A binder for this site on a glycosyltransferase family 25 protein from Alcaligenaceae faced two chemical demands: covering a hydrophobic patch while accommodating the charged arginine, lysine and glutamate side chains beside it. Mutations in a nanobody were examined in turn, each variant built on the best design so far. All structures and outcomes were computational predictions, not experimental measurements.

Target sequence: MKIFVINMKTSVDRRARIQQELLGFDYEFFVADNLKEEPNHFIYSLYNPNKTKKYKGYQLTVPELGVFASHISLWRKCIELDESILILEDNIEVSNDLLGYLDTVKTLADKYGMLKLCNLFDCEYKVVEGIDEKYQVATYMNKTGLGAQAYVITPRVAQVYLDFVPGFFEPVDDFMEHEWRTKQTVYNVIPNLVNRADVSSTIGRRKVKDGARVWSKIIPEVYRCYIRFQRAIYNKRYK

Starting nanobody: EVQLVESGGGVVQPGGSLRLSCVASRIILSLTMVAWYRQTPGNQRDWLATIITPRILLYADSVKGRFTVSRDNAKNTVYLQMNSLRPEDTALYYCRDEPNQYWGQGTLVTVSS

Computed backbone of the complex, before any changes:
Amino acid sequence: MKIFVINMKTSVDRRARIQQELLGFDYEFFVADNLKEEPNHFIYSLYNPNKTKKYKGYQLTVPELGVFASHISLWRKCIELDESILILEDNIEVSNDLLGYLDTVKTLADKYGMLKLCNLFDCEYKVVEGIDEKYQVATYMNKTGLGAQAYVITPRVAQVYLDFVPGFFEPVDDFMEHEWRTKQTVYNVIPNLVNRADVSSTIGRRKVKDGARVWSKIIPEVYRCYIRFQRAIYNKRYK
Amino acid sequence: EVQLVESGGGVVQPGGSLRLSCVASRIILSLTMVAWYRQTPGNQRDWLATIITPRILLYADSVKGRFTVSRDNAKNTVYLQMNSLRPEDTALYYCRDEPNQYWGQGTLVTVSS
């Protein structure tokens, strides 16, 4: 299975750390675009910042947009290769088990369409099948674990995600985890095979706009209720 | 080993048209994401257009309505049709395979009377 690590070339410390973390793995870097140096990047023709401000009450950061662009390019590469790929961000720590589980996670991702290996937050899961004594495949219940740091994706799911990218307004993890939009269920390995490392953030701080209007505070709360409702419907119908 | 070759550049009068071609060796352009960029001396490359899928075509505001990206799968070629050309469109034009991060060598377009 081909493994790609998203990394900014200027992040020398992060590159050295992830090279050490991935000793024994066969992988290649995917060099992320530096959007601070490319203000006229194609991602801005896909991104809908007005919708982000309206429904989420903030703007995506320039680094978040760069990360999303890297995932888009790798989804396209997955289709070109016509085989499942493992996508990693450079802010991870791998478990001792990951190297020995690569063939297993590829087989499971081929079966289910995609498979997350890292969730950032605890949430409730519905177990789909056991892998062994330690690991299980599961889907989300009422909440999601967030993060796009480590997942296997198939060409089929990559194509579906690409079809929904125009007009995106949420971070890439939210984009994938809003399953009712794409009709692609997110499958997870639990417990995590990959965790987020304690490294300096490259995503930057989100700019929260507390507008002069009361509606700037109400609409995001209503949208969060909409998300919970849509997730509940999707879970009942498809899980 | 992978090579992208642009062609179709030349000299044209303001208001004229050109069609640029991007031909690839050892990759299938219909399966990848192809972008067009241009560069003037002393400046960074400026994004113009991208074909992500046959149904998802993106254009920079500076060229929207004047430039059209298209693909001929039989010839393994991506085109940039440039209409209503202006003197400020004078540049070296590049195609790029975005997922594989390969650049062509460039083709010169000069718009002058």

Numbering is sequential along each chain, not by an antibody scheme. All mutations are in the nanobody.

## Variant 1: p.Met33Phe

This mutation put an aromatic ring in place of CDR1 Met33, which rested against target Phe42 and Arg76. The variant ranked far below the starting design. No reliable binding pose emerged, suggesting that the rigid ring was poorly accommodated in this sequence background.

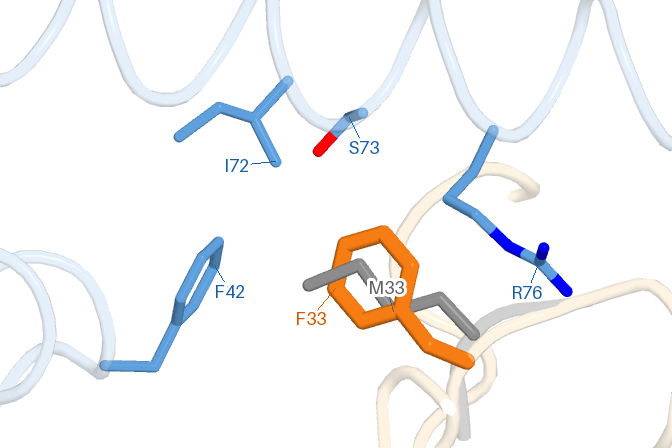
Close-up of p.Met33Phe, with the old side chain gray, the new one orange, and target Phe42, Ile72, Ser73 and Arg76 blue. Here and below, any dashes link polar atoms that lie close in one sampled model; the text counts only contacts that most of the models share.

## Variant 2: p.Thr32Gln, p.Ile52Glu, p.Pro99Asp

In the binder, CDR1 Thr32 grazed target Arg76 and Glu80, CDR2 Ile52 contacted target Leu46 and hydrogen-bonded through its backbone to Arg76, and CDR3 Pro99 lay against target Arg76 and Lys77. The calculation strongly disfavored the combination, which could not be placed with confidence. A carboxylate beside target Leu46 may have been costly, but no mutation was isolated.

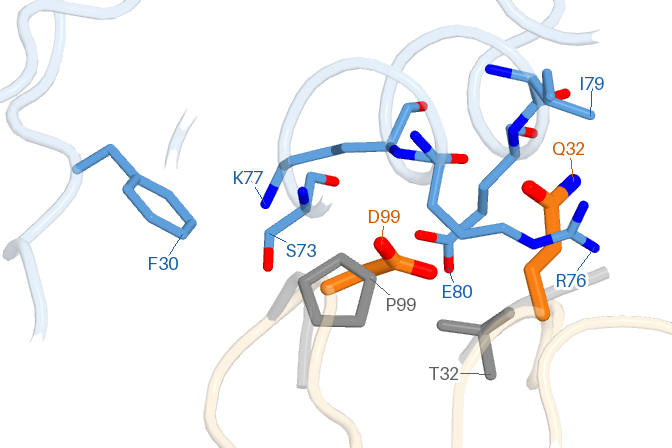
Mutations p.Pro99Asp and p.Thr32Gln, overlaid on the earlier pose, near target Arg76, Lys77 and Glu80.

## Variant 3: p.Ile52Leu, p.Pro99Met, p.Gln101Trp

Binder Ile52 and Pro99 received hydrophobic replacements, as did CDR3 Gln101, which touched target Phe30 and hydrogen-bonded to the target backbone at Val31. The modelled interface deteriorated sharply. With the pose uncertain, loss of the glutamine's hydrogen bond was only one possible cause.

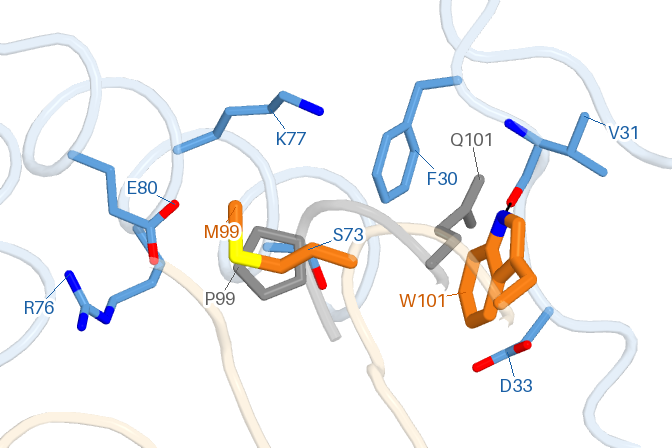
Mutations p.Pro99Met and p.Gln101Trp near target Phe30, Val31, Arg76 and Lys77.

## Variant 4: p.Ile52Trp

Binder Ile52, next to target Leu46 and Arg76, was enlarged on its own. This design ranked much lower. The indole reached target Leu46, Ile72, Leu162, Val165 and Pro166 and hydrogen-bonded to the Leu162 backbone. However, the nanobody shifted, and its framework residues Asp46 and Trp47 lost their hydrogen bonds to target Asn40. That displacement probably outweighed the gains, including a new bond from binder Tyr37 to the Asn40 backbone.

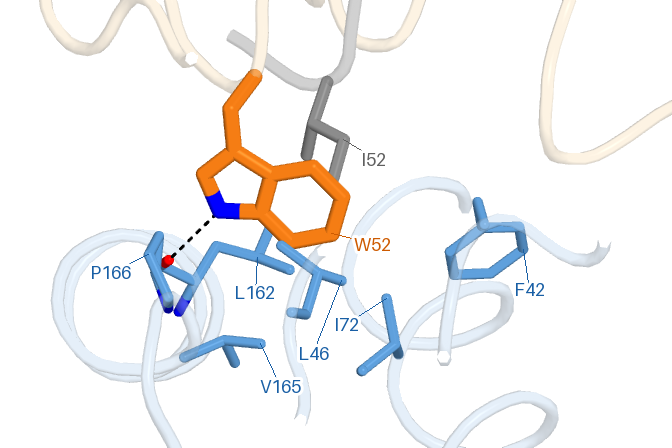
Mutation p.Ile52Trp among target Leu46, Ile72, Leu162, Val165 and Pro166.

## Variant 5: p.Thr53Val

In CDR2, Thr53 only brushed target Arg76 and Gln159; valine exchanged its hydroxyl for a methyl group. The modelled interface improved, and the mutation was carried forward. The backbone hydrogen bond to target Arg76 now came from binder Val53 instead of Ile52, which also left target Leu46. Binder Thr32 gained a hydrogen bond to target Arg76, while binder Met33 and Pro99 reached target Ser73 and Glu80, respectively. The benefit therefore seemed to come from the loops settling differently.

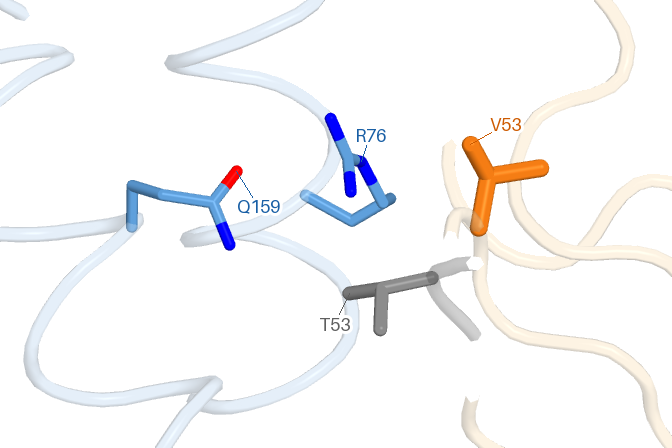
Mutation p.Thr53Val beside target Arg76 and Gln159.

## Variant 6: p.Thr32Ile

Binder Thr32 now lay against target Arg76 and Glu80, hydrogen-bonding to both. Isoleucine in its place was heavily disfavored by the calculation and gave no dependable pose. A larger side chain without a hydroxyl was probably ill suited to these two charges.

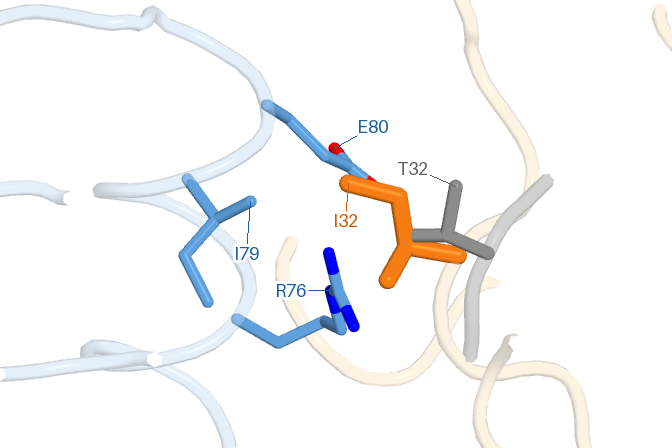
Mutation p.Thr32Ile, overlaid on the earlier pose, with target Arg76, Ile79 and Glu80.

## Variant 7: p.Leu58Met

CDR2 Leu58, seated against target Phe42, Ser45 and Leu46, was exchanged for unbranched methionine. The variant ranked far lower than the best design so far. Methionine touched the same residues, so the contacts did not explain the drop; leucine's branched, less flexible shape may have fitted better.

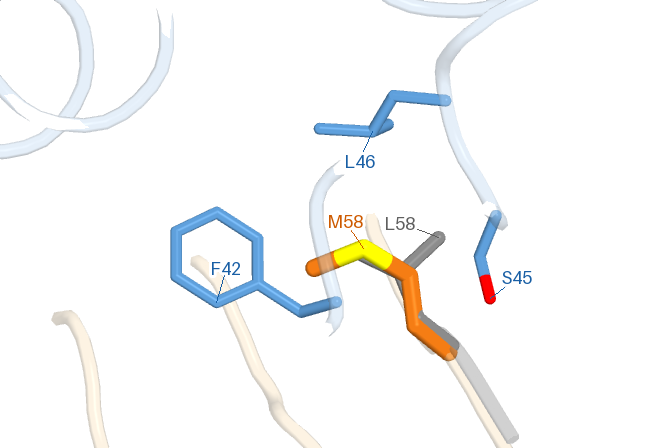
Mutation p.Leu58Met against target Phe42, Ser45 and Leu46.

## Variant 8: p.Ser30Ile, p.Ile52Leu, p.Leu58Tyr

Binder Leu58, on the hydrophobic patch, was changed along with two lightly engaged residues: CDR1 Ser30, near target Glu80, and CDR2 Ile52, near target Ile72 and Arg76. A large deterioration of the modelled interface followed. No trustworthy pose was found, and the three effects could not be separated.

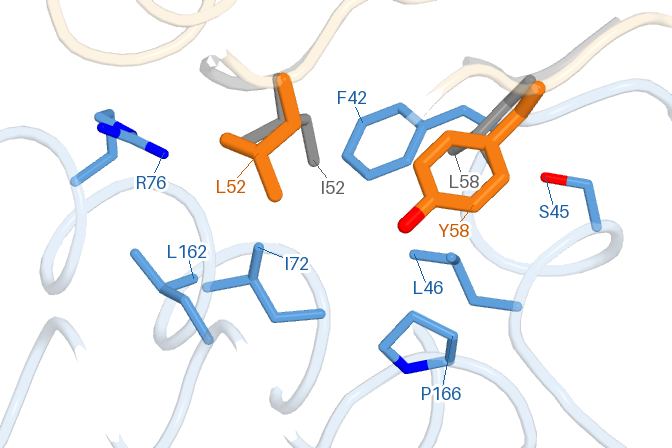
Mutations p.Leu58Tyr and p.Ile52Leu with target Phe42, Ser45, Leu46, Ile72 and Arg76.

## Variant 9: p.Thr32Ser

This mutation removed a methyl group from binder Thr32, the hydrogen-bond partner of target Arg76 and Glu80. The calculation favored it, and it joined p.Thr53Val in the best design so far. Serine kept the same contacts, leaving the gain without an evident cause. Its smaller size perhaps let the hydroxyl sit more comfortably between the charges.

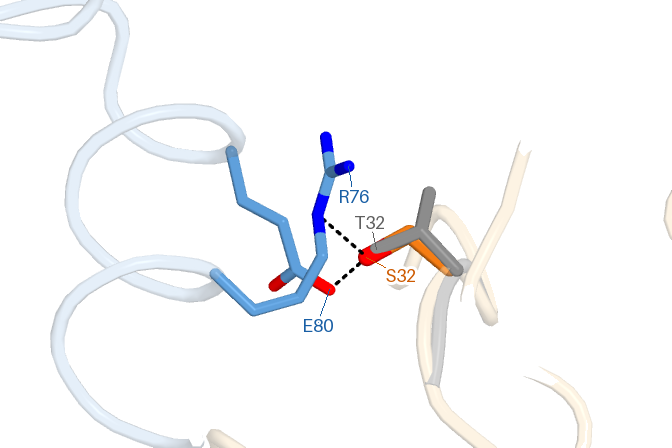
Mutation p.Thr32Ser beside target Arg76 and Glu80.

## Variant 10: p.Met33Phe, p.Glu98Met, p.Pro99Val

Binder Met33 contacted target Phe42, Ser73 and Arg76. In CDR3, Glu98 sat near the like charge of target Asp33, and Pro99 touched target Arg76, Lys77 and Glu80. The variant ranked higher, and all three mutations were kept.

Binder Phe33 added target Ile72 to the earlier contacts, while binder Met98 met target Phe42 and made a backbone hydrogen bond to Ser73. Binder Val99 retained proline's partners, although neighbouring Asn100 lost its hydrogen bond to target Glu80. Relief of charge repulsion and fuller hydrophobic coverage plausibly helped, but no single mutation could be credited. Since p.Met33Phe alone had been strongly disfavored in the starting design, its effect appeared to depend on context.

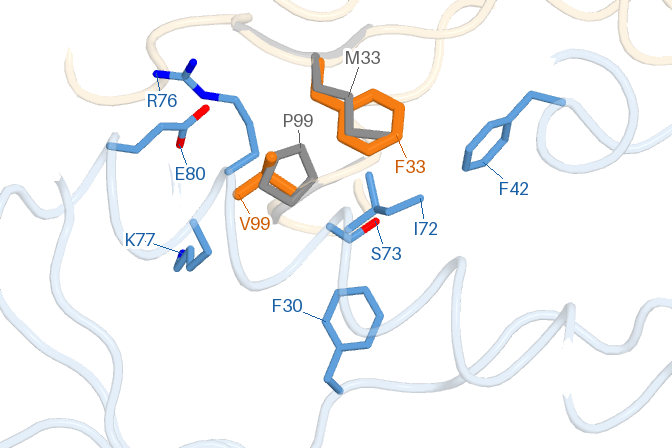
Mutations p.Met33Phe and p.Pro99Val with target Phe42, Ile72, Ser73, Arg76, Lys77 and Glu80.

## Variant 11: p.Ser32Asn

An amide replaced the hydroxyl of binder Ser32, which hydrogen-bonded to target Arg76 and Glu80. The modelled interface deteriorated. Asparagine still touched Arg76 but formed neither bond, suggesting that polarity was insufficient without the appropriate length and geometry.

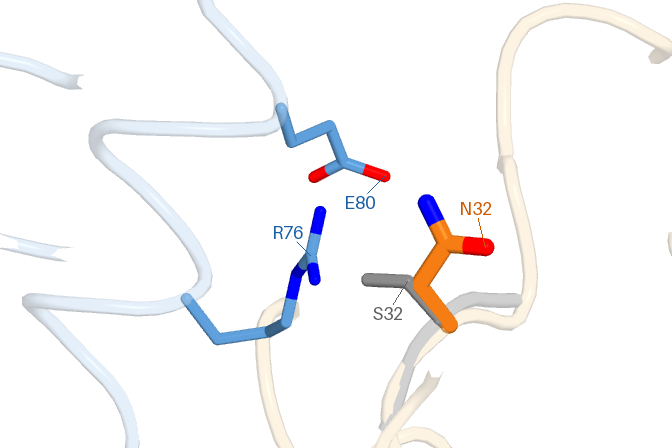
Mutation p.Ser32Asn near target Arg76 and Glu80.

## Variant 12: p.Leu58Phe

Phenylalanine replaced binder Leu58 against target Phe42, Ser45 and Leu46. The result ranked much lower. The ring kept those partners and binder Trp47 reached target Ser45, but binder Asp46 lost its hydrogen bond to target Asn40. As with methionine, a different shape probably fitted the patch less well, here also disturbing the framework.

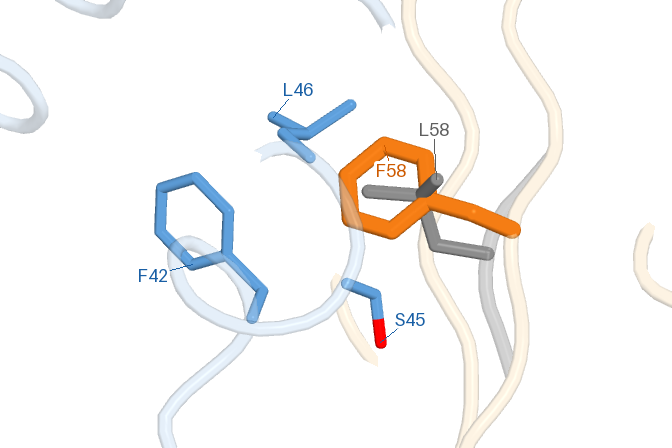
Mutation p.Leu58Phe against target Phe42, Ser45 and Leu46.

## Variant 13: p.Ile52Gly

This mutation removed the side chain of binder Ile52, which made only glancing contact with target Ile72 and Arg76. It was strongly disfavored by the calculation, and the pose became uncertain. Isoleucine may have supported the conformation of CDR2, a role that flexible glycine could not fill.

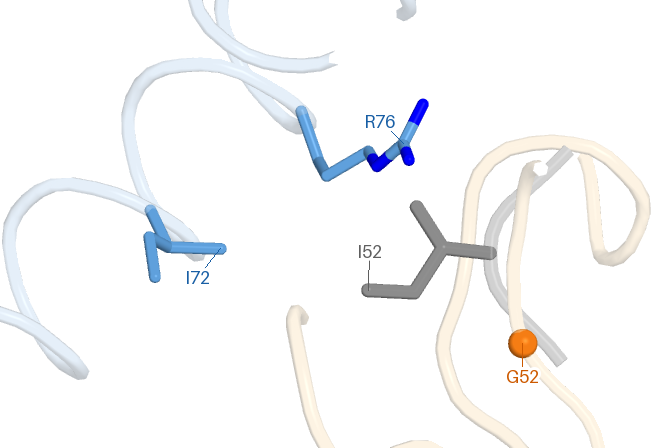
Mutation p.Ile52Gly near target Ile72 and Arg76.

## Variant 14: p.Ser30Tyr, p.Ile52His, p.Ile56Tyr

Aromatic residues replaced binder Ser30, by now hydrogen-bonded to target Glu80; binder Ile52, near target Ile72 and Arg76; and CDR2 Ile56, resting on target Pro166. The modelled interface deteriorated greatly. Binder Tyr30 merely skimmed target Arg76, binder His52 met target Arg76 and Leu162, and binder Tyr56 stayed on target Pro166. Although framework Gln44 reached target Glu37, binder Ser32 lost its hydrogen bond to target Arg76 and its packing against Arg76 and Glu80. Disruption of the CDR1 polar contacts was a likely contributor, though not traceable to one mutation.

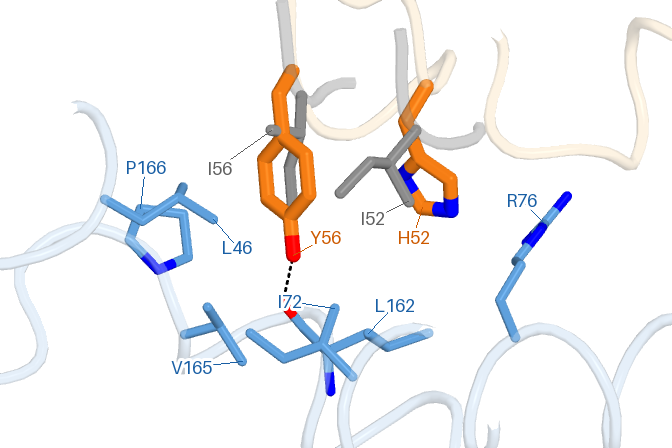
Mutations p.Ile56Tyr and p.Ile52His with target Ile72, Arg76, Leu162 and Pro166.

## Resulting design and interface preferences

Variant 10 was the best overall, carrying p.Thr32Ser, p.Met33Phe, p.Thr53Val, p.Glu98Met and p.Pro99Val. It ranked far above the start, with a confidently predicted interface.

Final nanobody: EVQLVESGGGVVQPGGSLRLSCVASRIILSLSFVAWYRQTPGNQRDWLATIIVPRILLYADSVKGRFTVSRDNAKNTVYLQMNSLRPEDTALYYCRDMVNQYWGQGTLVTVSS

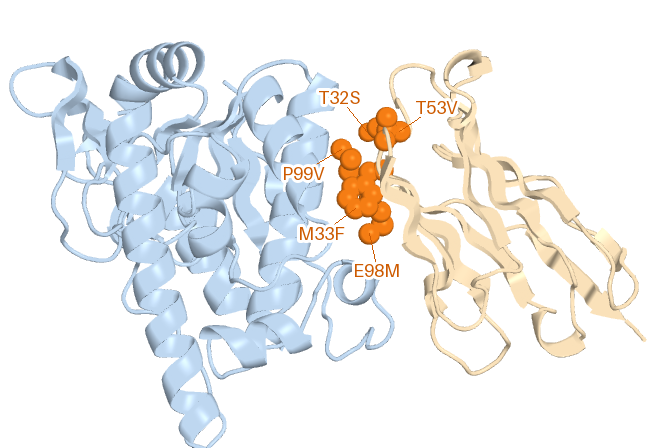
The final complex, with the target pale blue, the binder pale orange and side chains differing from the start as orange spheres.

The predictions favored small hydroxyl side chains facing target Arg76 and Glu80: serine at binder position 32 and, less certainly, 30. Around target Phe42, they favored hydrophobic coverage by binder Leu58 and by Phe33 and Met98, which were introduced together with Val99. In CDR2, valine was preferred at 53 and isoleucine at 52, despite the latter's sparse contacts. Unchanged binder residues completed the modelled interface: Asp46 and Trp47 at target Asn40, Tyr37 at target Glu38, Ile56 at target Pro166, Arg96 salt-bridged to target Asp33, Asn100 at target Lys77, and Gln101 at target Phe30 and Val31.

The calculations argued against larger residues lacking a hydroxyl at binder position 32, methionine or aromatic rings at 58, either much more or much less bulk at 52 and, tentatively, an acidic residue near target Asp33. Added contacts were not favored when they came at the expense of the framework's hydrogen bonds to target Asn40.